# Substitutions in a nanobody against a DUF2513 protein

The target is a putative DUF2513 protein from Rhodobacterales.

Target sequence: MAEMAMWGIDMRRDDELIRKYMFEMEDAPEWVVWFMPDEGDEEGEAKYYHLRLLADEGFLQETGPNGCNFRITNAGHDFIGMMRDEGLWKQMKIRASTVVPRYGLRLLFEVGNAIVRNRLAELGVPLD

Starting nanobody, numbered sequentially along the chain: EVQLVESGGGLVQAGGSLRLSCVASGIIIRLNIMAWYRQPPGNERDWVATIVGRYTYYADSVKGRFTVSRDNAKNTLYLQMNSLEPEDTATYYCWDDKHKIWGQGTLVTVSS

Backbone model:
């Protein structure tokens, strides 16, 4: 397999893989998960790429002297909660793509926050 | 009634600036996903800018020249347009994503 550096320009984020890998992180028995893909393992390299994107935006924290140790941050747990609600997850993707055609992870999360805040406001919960 | 009313459009020479306003009534926009779109003459409506919370996002064609903001006290969304080009000529529309409503639009004409 070509290394992530060889494909970095064209590597694409996949929202369903983001969702899958965050669920795997939450379901893991360890709260700090070591992950390094084997050479030539395309699926493992894709997973590592997505874990790094999540860390870049603060949903995971990557630690250790050589990296590759991941834990879920508070924002990451909030994001997972949104992802496990199937209806909310679909709405987040629809709204994000409508209001920013090539959206990133930060926008996706912030759209989720906006939907939740608006639902709370409709129920009469003070948000200020 | 829920309404969005755009204003501030007009004729401006290339290199000039305009500030568009979108005044919301019947709703509070502070927490909403809000966006600006534009429709050039004879063309489809194109995305311009979006504001979600404190975050702003821009189409590549306007990045660095346009700024979206909102004034919660006035319940108003703004689009500051600098360094205008003839290609920016369009009717500009305000969008409230929560209520799925458009304003009526304000025409911007940029002459060379």
């Amino acid at each position: 397999m070509a290394e992530m550096a060889m494909w970095g320009i064209d590597m694409r984020r996949d929202d369903e893989l983001i969702r899958k890998y965050m669920f795997e992180m939450e379901d893991a028995p360890e709260w700090v998960v070591w992950f390094m893909p084997d050479e030539g393992d395309e699926e493992g390299e894709a997973k590592y790429y997505h874990l790094r994107l999540l860390a870049d935006e603060g949903f995971l924290q990557e630690t250790g002297p050589n990296g590759c140790n991941f834990r879920i941050t508070n924002a990451g747990h909030d994001f997972i909660g949104m992802m496990r609600d199937e209806g909310l997850w679909k709405q987040m993707k629809i709204r994000a793509s409508t209001v920013v055609p090539r959206y990133g992870l930060r926008l996706l999360f912030e759209v989720g926050n906006a939907i939740v805040r608006n639902r709370l406001a409709e129920l009469g919960v003070p948000l200020d | 009634e829920v309404q969005l009313v755009e204003s501030g459009g007009g004729l401006v020479q290339a290199g000039g600036s305009l500030r568009l306003s979108c005044v919301a009534s019947g709703i509070i926009i502070r927490l909403n996903i809000m966006a600006w779109y534009r429709q050039p003459p004879g063309n489809e409506r194109d995305w311009v800018a979006t504001i979600v919370g404190r975050y702003t996002y821009y189409a590549d064609s306007v990045k660095g020249r346009f700024t979206v903001s909102r004034d919660n006290a006035k319940n108003t969304l703004y689009l500051q347009m600098n360094s205008l080009e003839p290609e920016d000529t369009a009717t500009y529309y305000c969008w409230d994503d929560k209520h799925k409503i458009w304003g009526q639009g304000t025409l911007v004409t940029v002459s060379s």

All structures and binding outcomes here are computed predictions, not laboratory measurements.

## Step 1: L31W

Is the nanobody's L31W variant expected to keep, gain or lose binding?

Result: It is likely to lose binding. L31, in CDR1, rests against target R117 and L127. With tryptophan, no reliable binding pose emerges, perhaps because the bulky ring fits poorly. The starting design remains the current lead, on which each step builds.

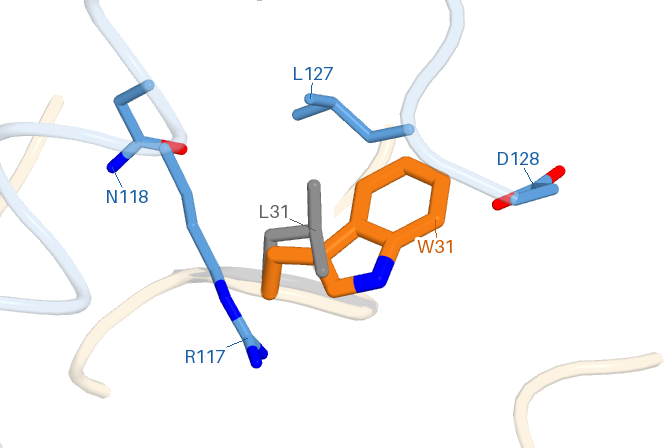
L31W overlaid on the earlier pose near target R117 and L127, with the old side chain gray, the new one orange and target residues blue. Each close-up shows one of several predicted models, with close polar atoms joined by dashes; only those that persist from model to model count as bonds in the text.

## Step 2: L31Y

Should L31Y bind worse than the current lead?

Result: Yes, it is predicted to bind worse. Tyrosine also leaves the pose uncertain, so there are no dependable contacts to compare with leucine's. L31 stays.

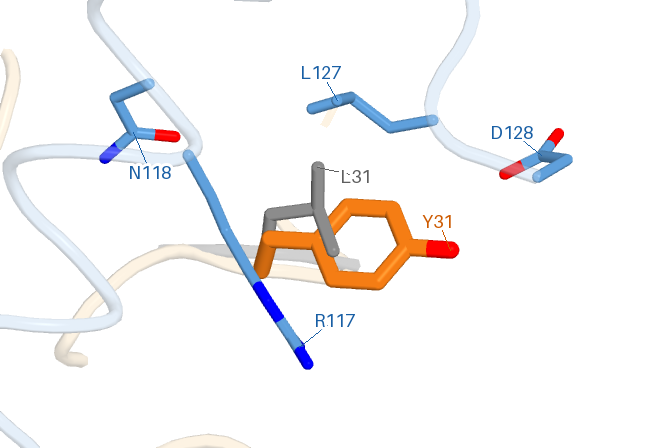
L31Y overlaid on the earlier pose near target R117 and L127.

## Step 3: Y57E

What does Y57E do to binding?

Result: It greatly enhances predicted binding and becomes the current lead. In CDR2, Y57 lies against target V100 and L107, whereas glutamate only grazes V100. Nearby, binder Y55 picks up target L107, and binder V52 shifts from L107 to V111. Removing the ring may let the loop settle better, though the contacts don't fully explain the gain.

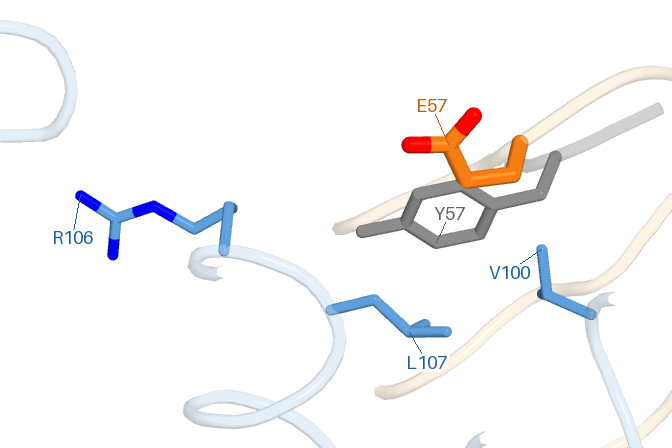
Y57E beside target V100, R106 and L107.

## Step 4: D97G

Is D97G likely to keep, gain or lose binding?

Result: A large loss is predicted, so D97 stays. This CDR3 aspartate forms a salt bridge with target R95 and touches V99. Glycine has no side chain to do either, and the pose becomes uncertain, suggesting that D97 is an anchor.

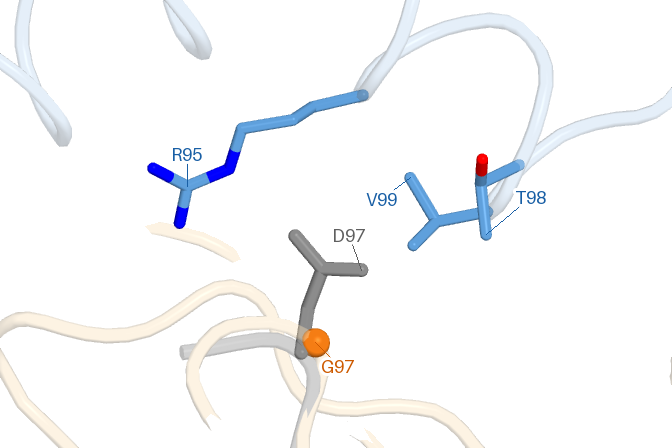
D97G overlaid on the earlier pose near target R95, T98 and V99.

## Step 5: I33S

Should I33S bind worse than the current lead?

Result: Yes, far worse in the prediction, so I33 stays. This CDR1 isoleucine sits on a hydrophobic patch of target V99, V111 and A114. Small, polar serine probably cannot cover it, and no dependable pose is found.

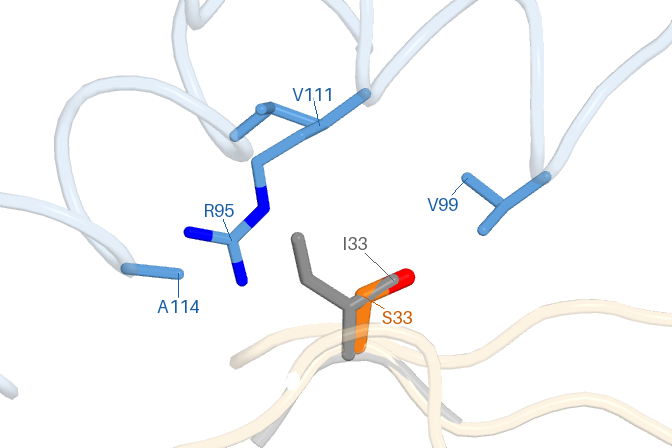
I33S overlaid on the earlier pose near target V99, V111 and A114.

## Step 6: Y55F and E57S

What do Y55F and E57S do together?

Result: They sharply impair predicted binding and are dropped. Phenylalanine retains tyrosine's contacts with target R106, L107 and E110, and serine brushes V100 as glutamate does. The lost hydroxyl or charge could matter, but the contacts don't explain the decline.

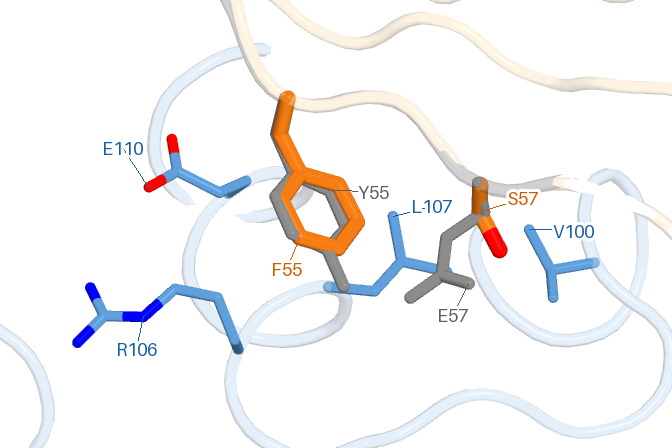
Y55F and E57S beside target V100, R106, L107 and E110.

## Step 7: L31N

Is L31N expected to keep, gain or lose binding?

Result: It is likely to keep it, and the lead is unchanged. Asparagine still touches target R117 but gives up L127 and the backbone hydrogen bond that L31 makes to N118 in this lead. Those contacts appear dispensable here.

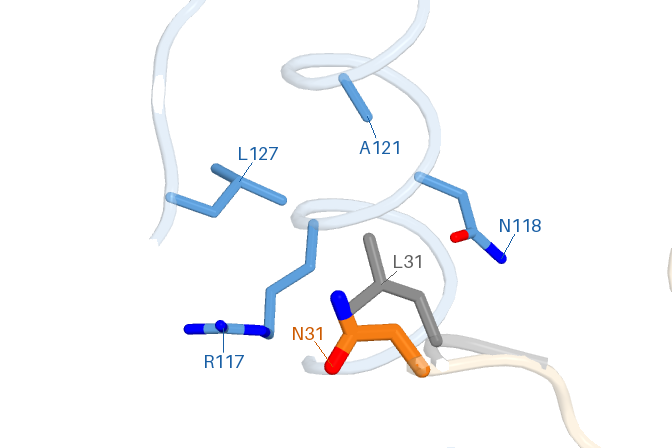
L31N beside target R117, N118 and L127.

## Step 8: L31E, Y55F and E57M

Should the variant with L31E, Y55F and E57M bind worse than the current lead?

Result: Yes, it is predicted to bind far worse and is dropped. Glutamate adds a salt bridge to target R117, phenylalanine keeps tyrosine's partners, and methionine lies against target V100 and L107. These plausible contacts don't account for the loss. As in step 6, Y55F accompanies the removal of binder E57, so neither can be singled out.

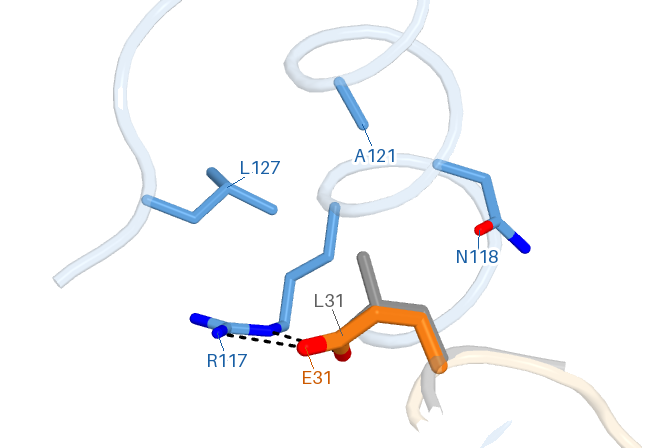
L31E beside target R117, N118 and L127.

## Step 9: G53N and Y55L

What do G53N and Y55L do to binding?

Result: They enhance predicted binding, and both enter the current lead. In CDR2, G53 has no stable contact, whereas asparagine hydrogen-bonds to the side chain and backbone of target E110. Leucine covers target R106, L107 and E110 as tyrosine does. The new bonds may outweigh binder R30 approaching the like-charged target R117, but neither substitution is tested alone.

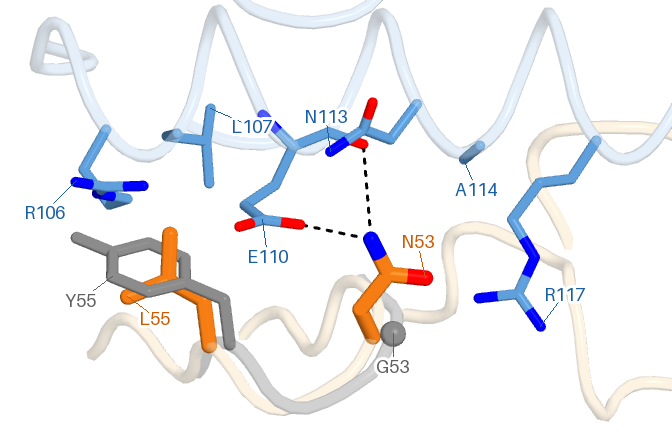
G53N and Y55L beside target R106, L107 and E110.

## Step 10: N32Y

Is N32Y likely to keep, gain or lose binding?

Result: It is likely to lose a great deal, so N32 stays. In CDR1, asparagine only grazes target N118, while tyrosine presses against it. Binder K98 loses its hydrogen bond and packing with N118, and binder L31 leaves target R117. The large ring may crowd out its neighbors.

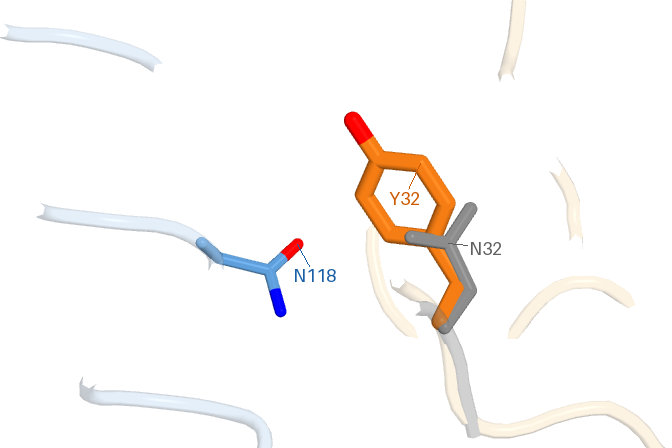
N32Y beside target N118.

## Step 11: L31V

Should L31V bind worse than the current lead?

Result: Yes, weaker binding is predicted, so L31 stays. Leucine here touches target R117 and bonds to N118 through its backbone. Valine touches R117, N118 and L127 but lacks that bond. Since L31N loses the bond without a predicted cost, the contacts leave this result unexplained.

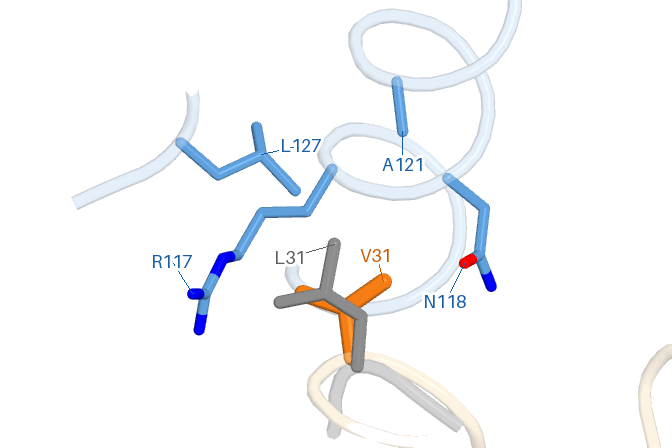
L31V beside target R117, N118 and L127.

## Step 12: N32Q, L55M and D97G

What do N32Q, L55M and D97G do together?

Result: They severely impair predicted binding and are dropped. Glutamine still skims target N118, and methionine keeps leucine's partners. Glycine removes the salt bridge to target R95, the likeliest cause given the effect of D97G alone in step 4.

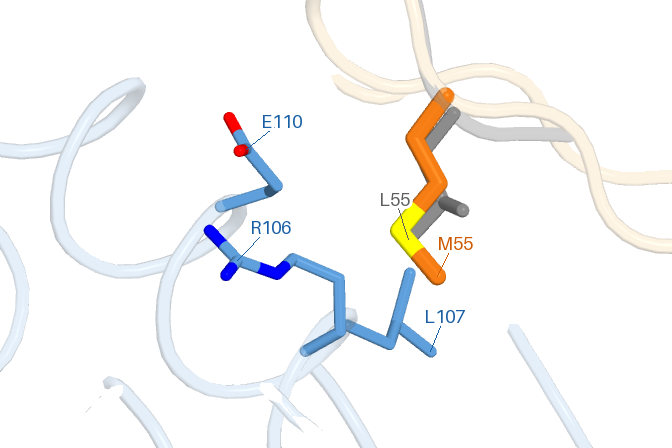
L55M beside target R106, L107 and E110.

## Step 13: N32H, I33L and L55T

Is the variant with N32H, I33L and L55T expected to keep, gain or lose binding?

Result: A large loss is expected, and the lead stands. Histidine hardly reaches target N118, leucine at 33 misses target A114, and threonine retains the contacts of position 55. Binder Y37 and N53 also lose hydrogen bonds to the backbone of target T98 and E110, respectively. The fit may loosen broadly, with no single cause isolated.

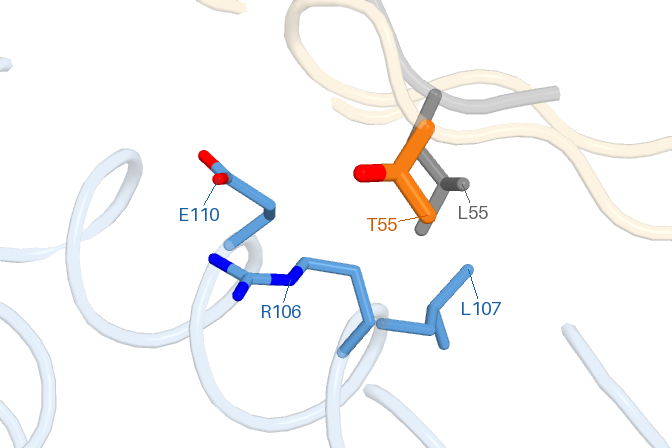
L55T beside target R106, L107 and E110.

## Step 14: L31D and V52I

Should L31D with V52I bind worse than the current lead?

Result: Yes, the prediction is far worse, so both are dropped. Aspartate forms a salt bridge with target R117, and isoleucine extends this CDR2 position's reach from target E110 to L107 and V111. However, binder L31's and K98's hydrogen bonds to target N118 disappear, as does binder N53's to the E110 backbone. The new contacts may come at their expense.

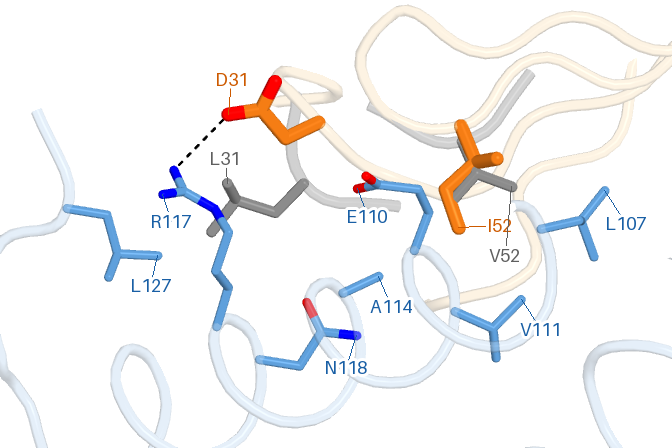
L31D and V52I beside target L107, E110, V111 and R117.

## Step 15: L31H, V52E and D97Y

What do L31H, V52E and D97Y do to binding?

Result: They greatly impair predicted binding and are dropped. The nanobody adopts a different pose, where histidine has no lasting contact. Glutamate bonds to the target backbone from G104 to L107 but approaches the target's own E57, a like charge. Tyrosine touches target V99, L107 and E110 without the R95 salt bridge, whose loss may help unseat the binder.

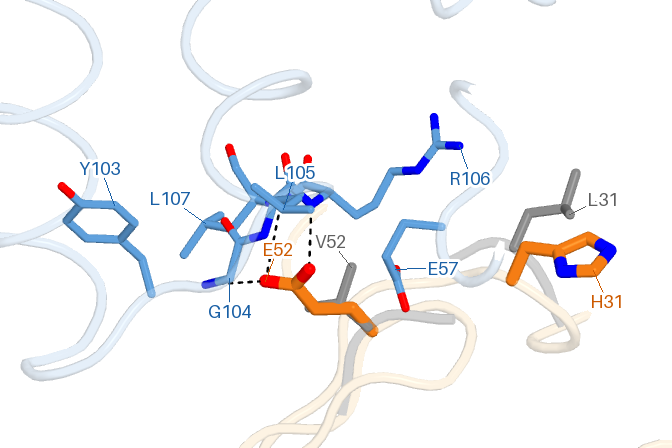
V52E and L31H, with the old binder overlaid on the new pose, near target E57 and Y103 to L107.

## Step 16: I33V and K100E

Are I33V and K100E together likely to keep, gain or lose binding?

Result: They are likely to keep it, and neither is carried forward. Valine holds target V99 but loses V111 and A114. In CDR3, glutamate replaces a like-charge encounter with target R95 by a salt bridge. Better charge pairing may offset poorer packing.

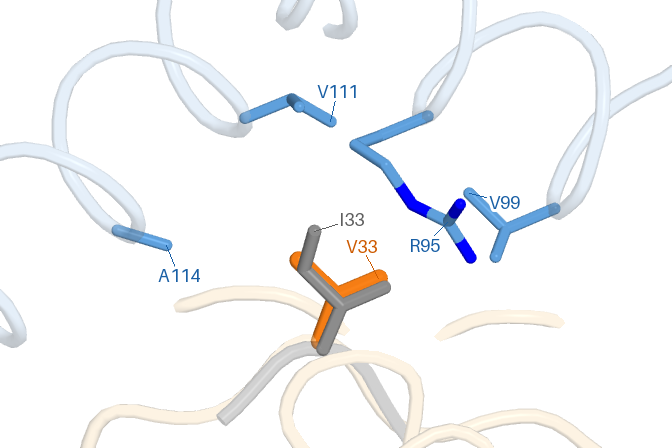
I33V beside target V99, V111 and A114.

## Step 17: L31Y, N32H and K98D

Should the variant with L31Y, N32H and K98D bind worse than the current lead?

Result: No, it is predicted to bind better and becomes the lead. Tyrosine spreads across target R117, N118, A121 and L127, and histidine hydrogen-bonds to N118. In CDR3, aspartate trades lysine's bonds with target N118 and E122 for a salt bridge to R95.

L31Y fares worse in step 2, as does the set containing N32H in step 13, so context seems to matter. Moving binder residue 98 away from target N118 may make room for the rings, though no variant isolates this.

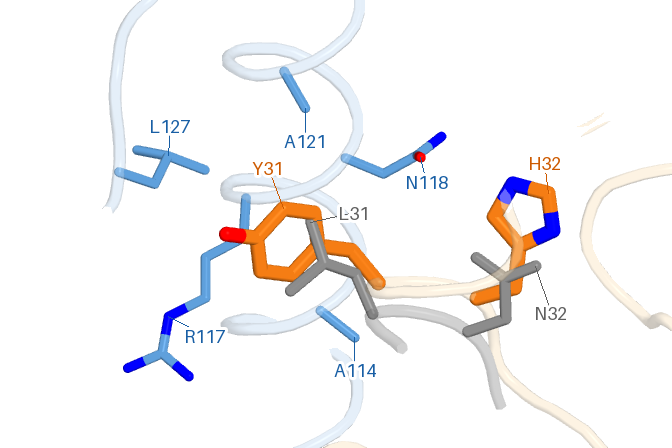
L31Y and N32H beside target R117, N118, A121 and L127.

## What this target wants from a binder

The best design carries L31Y, N32H, G53N, Y55L, Y57E and K98D. It has a confidently modelled interface and is predicted to bind far better than the start.

Final sequence: EVQLVESGGGLVQAGGSLRLSCVASGIIIRYHIMAWYRQPPGNERDWVATIVNRLTEYADSVKGRFTVSRDNAKNTLYLQMNSLEPEDTATYYCWDDDHKIWGQGTLVTVSS

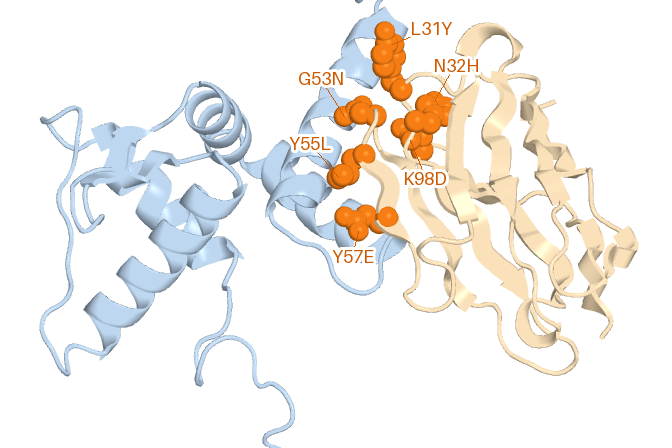
The final complex, with the target pale blue, the binder pale orange and substituted side chains as orange spheres.

The predictions favor a hydrophobic center, with binder I33 covering target V99, V111 and A114. Binder W47 and T50, never varied, hydrogen-bond to the target's V99 backbone. Beside this center, target R95 favors acidic partners: binder D97 above all, joined by D98.

In CDR2, the predictions favor glutamate at 57, with N53 bonding to target E110 and the aliphatic V52 and L55 against target L107. In CDR1, Y31 and H32 suit the surface around target N118, but are favored only together with K98D.

The predictions argue against removing D97, putting serine at 33, or placing a large ring at 31 or 32 on its own. Extra contacts are no guarantee either: both variants that pair an acid at 31 with target R117 are predicted to bind far worse, although each carries other substitutions too.